# Designing a minibinder against yeast UBC12

The target is the NEDD8-conjugating enzyme UBC12 from Saccharomyces cerevisiae.

Target sequence: MLKLRQLQKKKQKENENSSSIQPNLSAARIRLKRDLDSLDLPPTVTLNVITSPDSADRSQSPKLEVIVRPDEGYYNYGSINFNLDFNEVYPIEPPKVVCLKKIFHPNIDLKGNVCLNILREDWSPALDLQSIITGLLFLFLEPNPNDPLNKDAAKLLCEGEKEFAEAVRLTMSGGSIEHVKYDNIVSP

Starting binder sequence: MSVFEFLRKSFVDLLRNRRPDSSFRAQLRILAKQLKKFLDDDDDDDDDDDDDDVELVLEMLREYFYR

This is the structural model for those sequences.
């Protein structure tokens, strides 16, 4: 009884010495803060904090925007935005990742869902934000036609890289393919 | 450290340090050499299938990210 009470008082004192008005930050927010502090991004990536893990408003999940600007390959000169939404069990579960642009890509569907193994069945708590961002870059360096989310894009990539490249250029400029209008993602 | 963990960390480092005039394939060539060193290149007197080594590394990265 007495030792337990002393441990409770010590725990409360440590929380009060925090600069946060919300002294009981979740383990997920603490881990995300560590991942953010350890980031070292390549020049092709910009990160914006939309909702900070330090936010006093515990009703809003932490949210990041990741902007990928490929400097080679099919998507060169593009600017592609992703929203990353972190739940209370991060890093046990990966964040939800949504592409905010309608793009012609075999591994990203028209709803913005992203197919990367490390965001799905091969996610592990040993992975971190750096690994996720690296995977997002890899989507544009090496589009994969196998098991695609966008079968039309995958089929075209398999049939001819020149035809695929032309379709990507058209859609990146905001053009249409088969009555689907794509977003203009050409970097200013 | 596992081969895939080594590959992932090394790939992250190469992307961070990529020079603007260096291509992705040049980065893969560097990564292939680092992987061979990690796997212990002791008795490897064959040297040069640089293109084969690059394709192996690229296949491993595809397996890691897409499989």

All structures and binding outcomes here are computer predictions, not measurements.

## 1. Arg62 to Trp

Changing Arg62 to Trp in the binder's third helix is expected to reduce affinity. The arginine lies against target Glu142 and forms a salt bridge with it. Tryptophan is bulky and uncharged, so it probably suits that acidic neighbour poorly, though the variant cannot be placed reliably enough to inspect its contacts. The starting design stays.

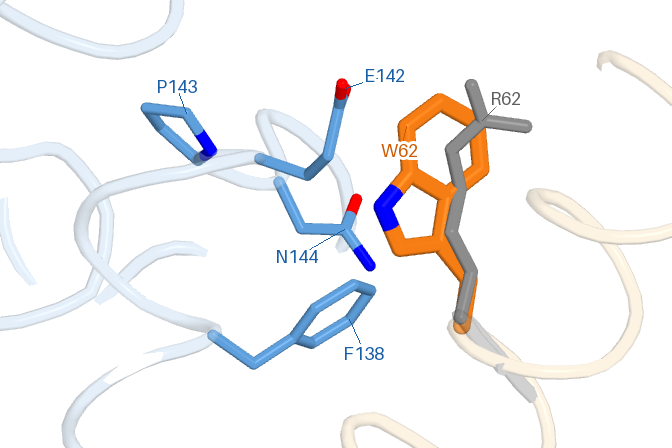
Arg62 to Trp near target Phe138, Glu142, Pro143 and Asn144, with the old side chain gray, the new one orange and target residues blue. Here and below, any dashes link polar atoms that lie close in one sampled model; some don't hold up in repeat predictions, and the text doesn't count them.

## 2. Phe65 to Ser and Tyr66 to Ser

With both Phe65 and Tyr66 changed to Ser, the binder ranks far worse, and the variant is dropped. These third-helix rings cover a largely hydrophobic target patch that includes Leu116, Ile118, Phe138 and Leu139. Tyr66 also hydrogen bonds to target Asn107 and the Glu142 backbone. Serines are presumably too small and polar to replace them, but the resulting pose is uncertain and neither change is tested alone.

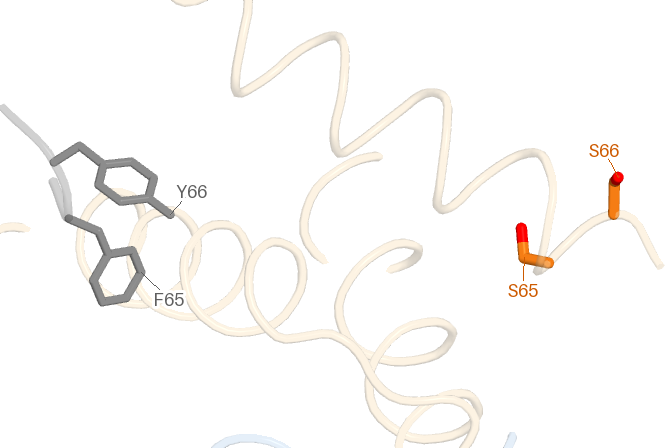
Phe65 to Ser and Tyr66 to Ser, with the old binder superimposed on the new pose.

## 3. Arg16 to Ala and Gln34 to Glu

Together, Arg16 to Ala and Gln34 to Glu are predicted to be helpful, and both carry forward. In the first helix, alanine still touches target Asp40 but gives up arginine's salt bridge to it. Position 34, in the second helix, has no lasting target contact either way. Binder Arg62 and Arg67 also lose interactions, so the contacts do not explain the gain.

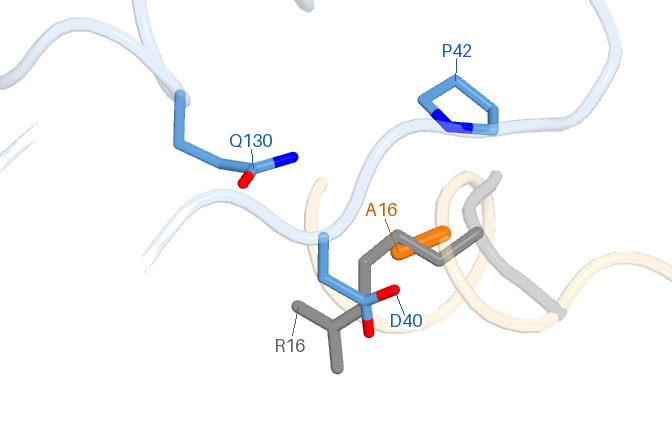
Arg16 to Ala beside target Asp40, Pro42 and Gln130.

## 4. Leu61 to Met

Leu61 to Met ranks worse than the best design so far, so leucine stays. Either side chain reaches target Phe138 from the third helix, but with methionine, binder Phe11 loses its packing against target Thr134 and Phe138. The branched leucine may fit this shared hydrophobic cluster better than a longer, more flexible chain.

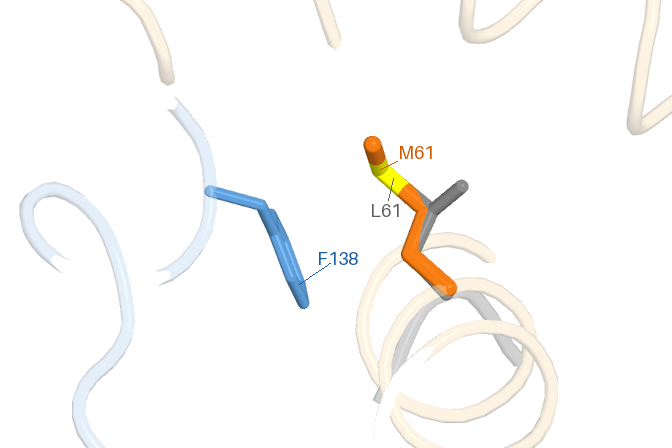
Leu61 to Met next to target Phe138.

## 5. Ala26 to Gly

Ala26 to Gly is expected to enhance affinity slightly and is kept. Neither residue makes a consistent target contact from this spot in the second helix. Glycine usually destabilizes a helix relative to alanine, so the small gain has no obvious structural cause.

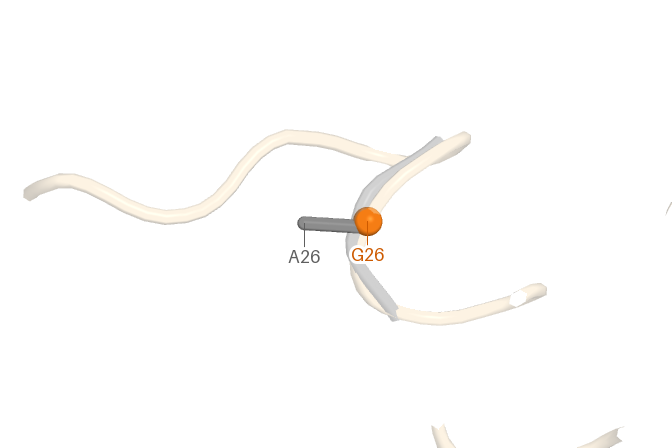
Ala26 to Gly in the binder.

## 6. Arg18 to Asn and Arg67 to Asp

Pairing Arg18 to Asn with Arg67 to Asp is predicted to be harmful, and neither is adopted. Arg18, in the loop after the first helix, trades salt bridges with target Asp71 and Glu72 for asparagine's contact with Pro43. At the binder's C terminus, Asp67 gains a backbone hydrogen bond to target Asn117 but loses arginine's bridges to Glu121 and Asp122. Repulsion from those acids is plausible, although either change could be responsible.

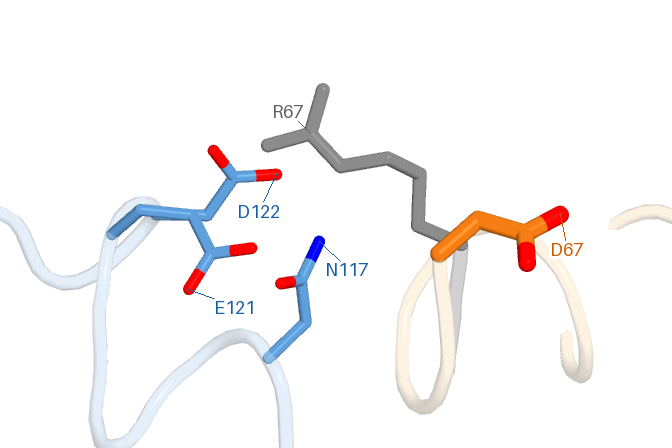
Arg67 to Asp near target Asn117, Glu121 and Asp122.

## 7. Asp13 to Glu and Ser23 to Thr

The variant carrying Asp13 to Glu and Ser23 to Thr ranks better and becomes the best design so far. Position 13 in the first helix makes no stable target contact, while loop position 23 only grazes target Glu72 before and after. Glutamate favors helices more than aspartate does, which might help, but the contacts offer no explanation.

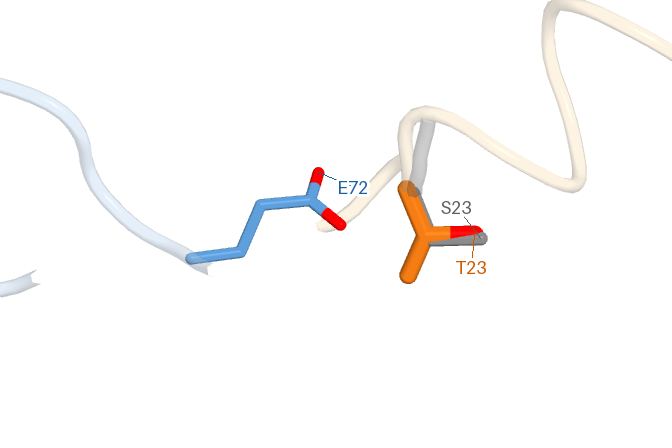
Ser23 to Thr beside target Glu72.

## 8. Lys9 to Leu

Changing Lys9 to Leu is predicted to be harmless but brings no advantage, so lysine remains. Neither side chain engages the target from this first-helix position, which may explain why removing the charge matters little. Elsewhere, binder Arg67 picks up a backbone hydrogen bond to target Asn117.

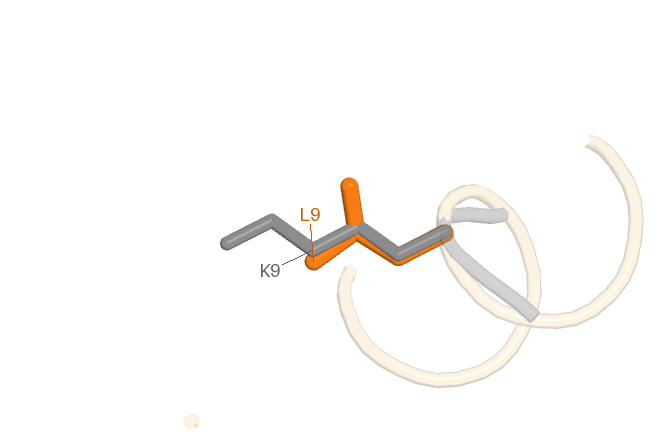
Lys9 to Leu in the binder.

## 9. Arg67 to Ser

Arg67 to Ser ranks slightly better and carries forward. Arginine rests against target Asn117 and pairs with Glu121 and Asp122, whereas serine hydrogen bonds to Asn117 through its backbone. The terminal salt bridges therefore look dispensable, perhaps because exposed charge pairs barely repay the cost of holding a long side chain still.

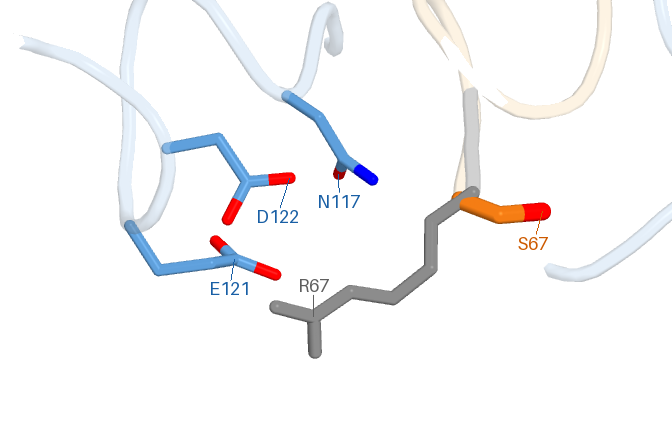
Arg67 to Ser with target Asn117, Glu121 and Asp122.

## 10. Ser67 to Gly

Predicted affinity hardly moves with Ser67 to Gly, and serine is retained. Glycine only brushes target Asn117, and the backbone hydrogen bonds to that residue from binder positions 66 and 67 disappear. This suggests that those bonds add little at the end of the chain.

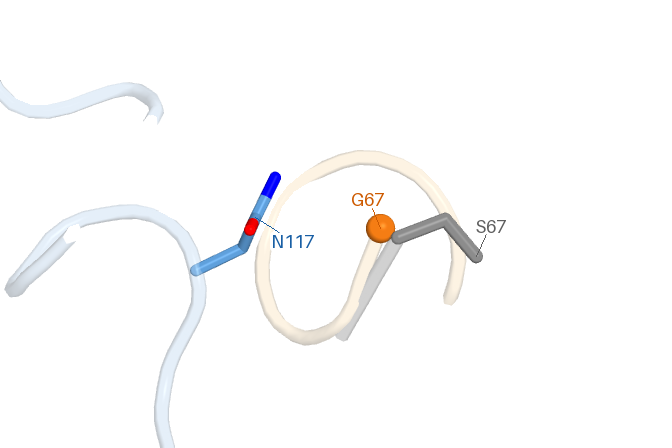
Ser67 to Gly next to target Asn117.

## 11. Val12 to Leu, Leu15 to Phe and Arg18 to Lys

Combining Val12 to Leu, Leu15 to Phe and Arg18 to Lys is expected to reduce affinity sharply, so all are discarded. Leu12 keeps valine's contacts with target Gln130 and Thr134. Phe15 presses against target Pro42, Leu137 and Leu141, in an area leucine only skimmed, and Lys18 bridges to Asp71 but no longer Glu72.

Meanwhile, binder Phe11 comes away from target Phe138. Larger side chains may keep the first helix from seating well, though no single change can be blamed.

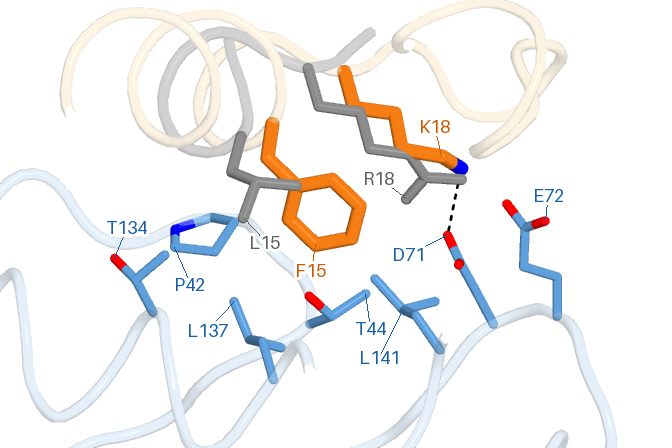
Leu15 to Phe and Arg18 to Lys among target residues including Pro42, Asp71, Glu72, Leu137 and Leu141.

## 12. Ala16 to His and Leu61 to Phe

Ala16 to His with Leu61 to Phe ranks far worse and is set aside. Histidine adds hydrogen bonds to target Asp40 and the Leu41 backbone, and Phe61 still meets target Phe138. However, binder Arg8 loses its hydrogen bond to target Ser131, Phe11 leaves target Phe138, and Val12 leaves target Thr134. The Phe11 loss echoes variant 4, hinting that position 61 has little spare room, but histidine may contribute too.

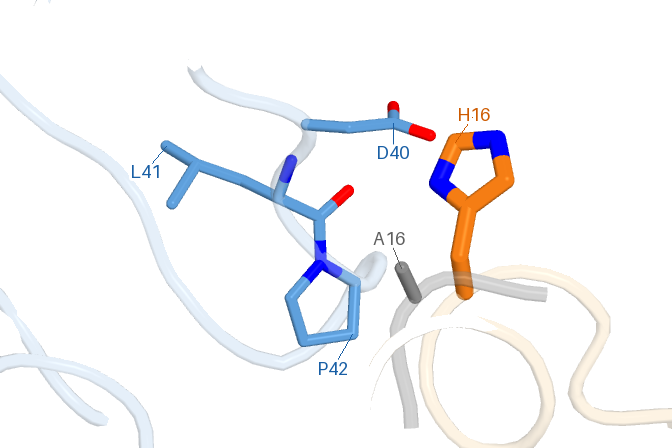
Ala16 to His beside target Asp40, Leu41 and Pro42.

## 13. Val12 to Ala

On its own, Val12 to Ala is expected to enhance affinity, and it joins the best design so far. Alanine makes only light contact with target Gln130 and Thr134, where valine was packed. In exchange, binder Leu15 settles against target Pro42 and Leu137, and Arg18 against target Pro43. A smaller side chain here seems to let its neighbours fit more closely.

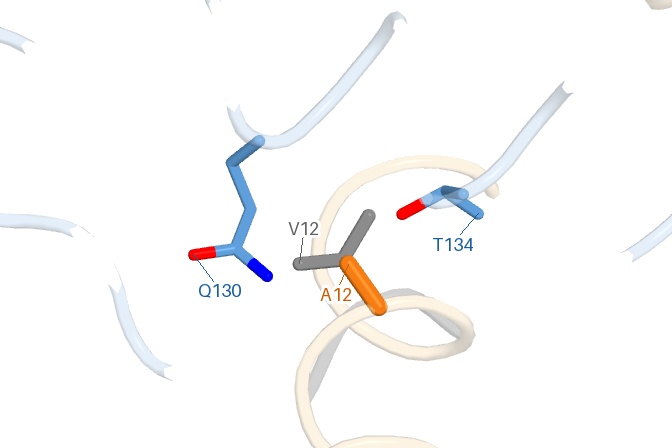
Val12 to Ala facing target Gln130 and Thr134.

## 14. Ala16 to Val, Asp41 to Ile and Glu59 to Ser

As a set, Ala16 to Val, Asp41 to Ile and Glu59 to Ser are predicted to be slightly helpful, and all are kept. Valine retains alanine's contact with target Asp40 and also reaches Pro42, while binder Phe65 loses touch with target Thr134. Binder positions 41, in a loop, and 59, in the third helix, have no persistent target contacts. The added nonpolar packing could explain the gain, but this variant does not isolate it.

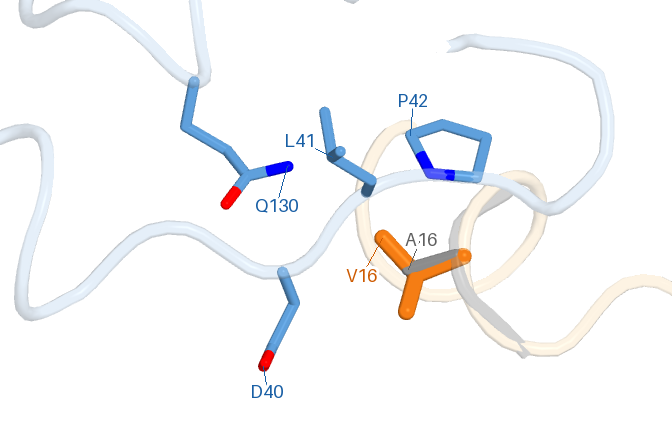
Ala16 to Val near target Asp40, Leu41, Pro42 and Gln130.

## 15. Arg18 to His and Ser67 to Ala

With Arg18 to His and Ser67 to Ala, the binder ranks about the same, so neither is taken up. Histidine preserves the packing against target Pro43 and Asp71 and replaces the salt bridges with a hydrogen bond to Asp71. Alanine keeps the backbone hydrogen bond to target Asn117, which needs no serine hydroxyl. Both positions appear fairly tolerant.

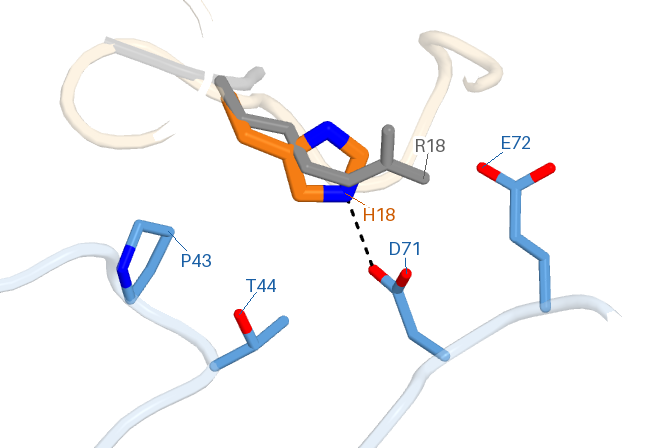
Arg18 to His with target Pro43, Thr44, Asp71 and Glu72.

## 16. Phe65 to Ile

Phe65 to Ile is predicted to be very harmful, and phenylalanine stays. Isoleucine maintains the backbone hydrogen bond with target Asn117 and the contact with Phe138, but no longer reaches Ile118 or Gly135. Hydrophobicity alone seems insufficient here: the site probably needs the reach and flat shape of the ring, which serine also lacked in variant 2.

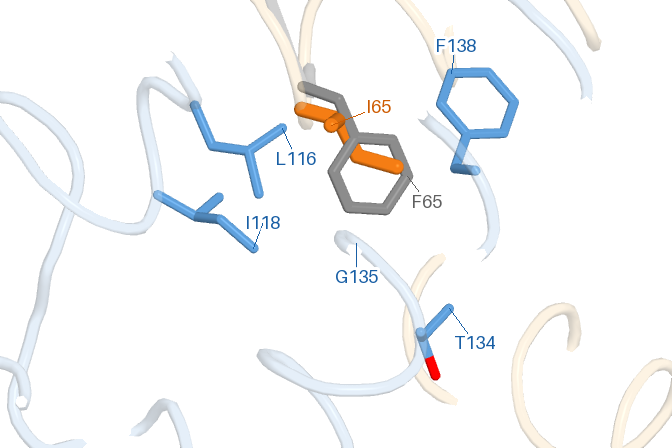
Phe65 to Ile among target Leu116, Ile118, Thr134, Gly135 and Phe138.

## 17. Val16 to Ala, Arg18 to Pro and Ser67 to Gly

Val16 to Ala, Arg18 to Pro and Ser67 to Gly together leave expected affinity about level, and none carries forward. Alanine gives up target Pro42, proline touches Pro43 without arginine's salt bridges, and glycine scarcely meets Asn117. New contacts may compensate, including a hydrogen bond from binder Asn17 to target Asp40. Again, a positive charge at position 18 looks optional.

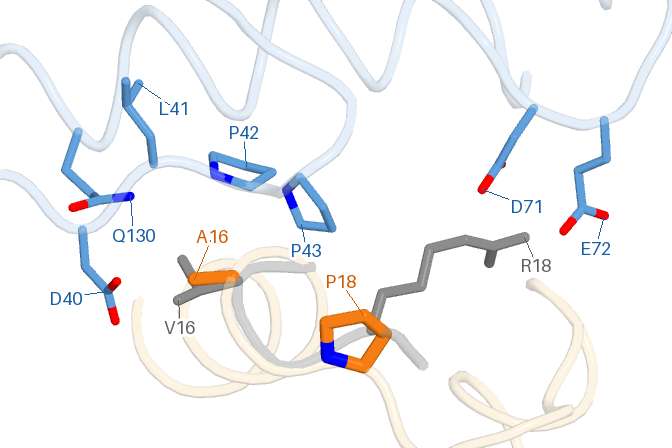
Val16 to Ala and Arg18 to Pro near target residues including Asp40, Pro42, Pro43, Asp71 and Glu72.

## What this target wants from a binder

The overall best is variant 14, which ranks far better than the start and has a confidently predicted interface. Its changed residues are Ala12, Glu13, Val16, Thr23, Gly26, Glu34, Ile41, Ser59 and Ser67.

Final binder sequence: MSVFEFLRKSFAELLVNRRPDSTFRGQLRILAKELKKFLDIDDDDDDDDDDDDVELVLSMLREYFYS

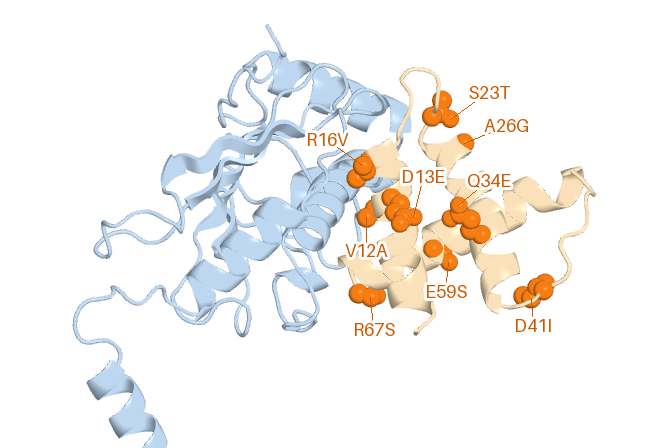
The final complex, with the target pale blue, the binder pale orange and side chains that differ from the start as orange spheres.

The predictions favor a closely fitted hydrophobic cluster around target Phe138, built from binder Phe11, Phe24, Leu58, Leu61, Phe65 and Tyr66. The clearest preferences are the aromatic ring at 65, leucine at 61, and arginine over tryptophan at 62, opposite target Glu142. Tyr66 is well embedded and looks worth keeping, though it is never changed alone.

Along the binder's first helix, they favor modest nonpolar side chains: alanine at 12 and, on the weaker evidence of combined changes, leucine at 15 and alanine or valine at 16. Positions 18 and 67 can do without their salt bridges, and a small neutral residue suits 67.

The predictions argue against removing the third helix's rings at 65 and 66, adding bulk to the first helix's binding face or position 61, and, more tentatively, placing an acidic side chain near target Glu121 and Asp122. Every variant seen to separate binder Phe11 from target Phe138 ranks worse, even when it gains contacts elsewhere.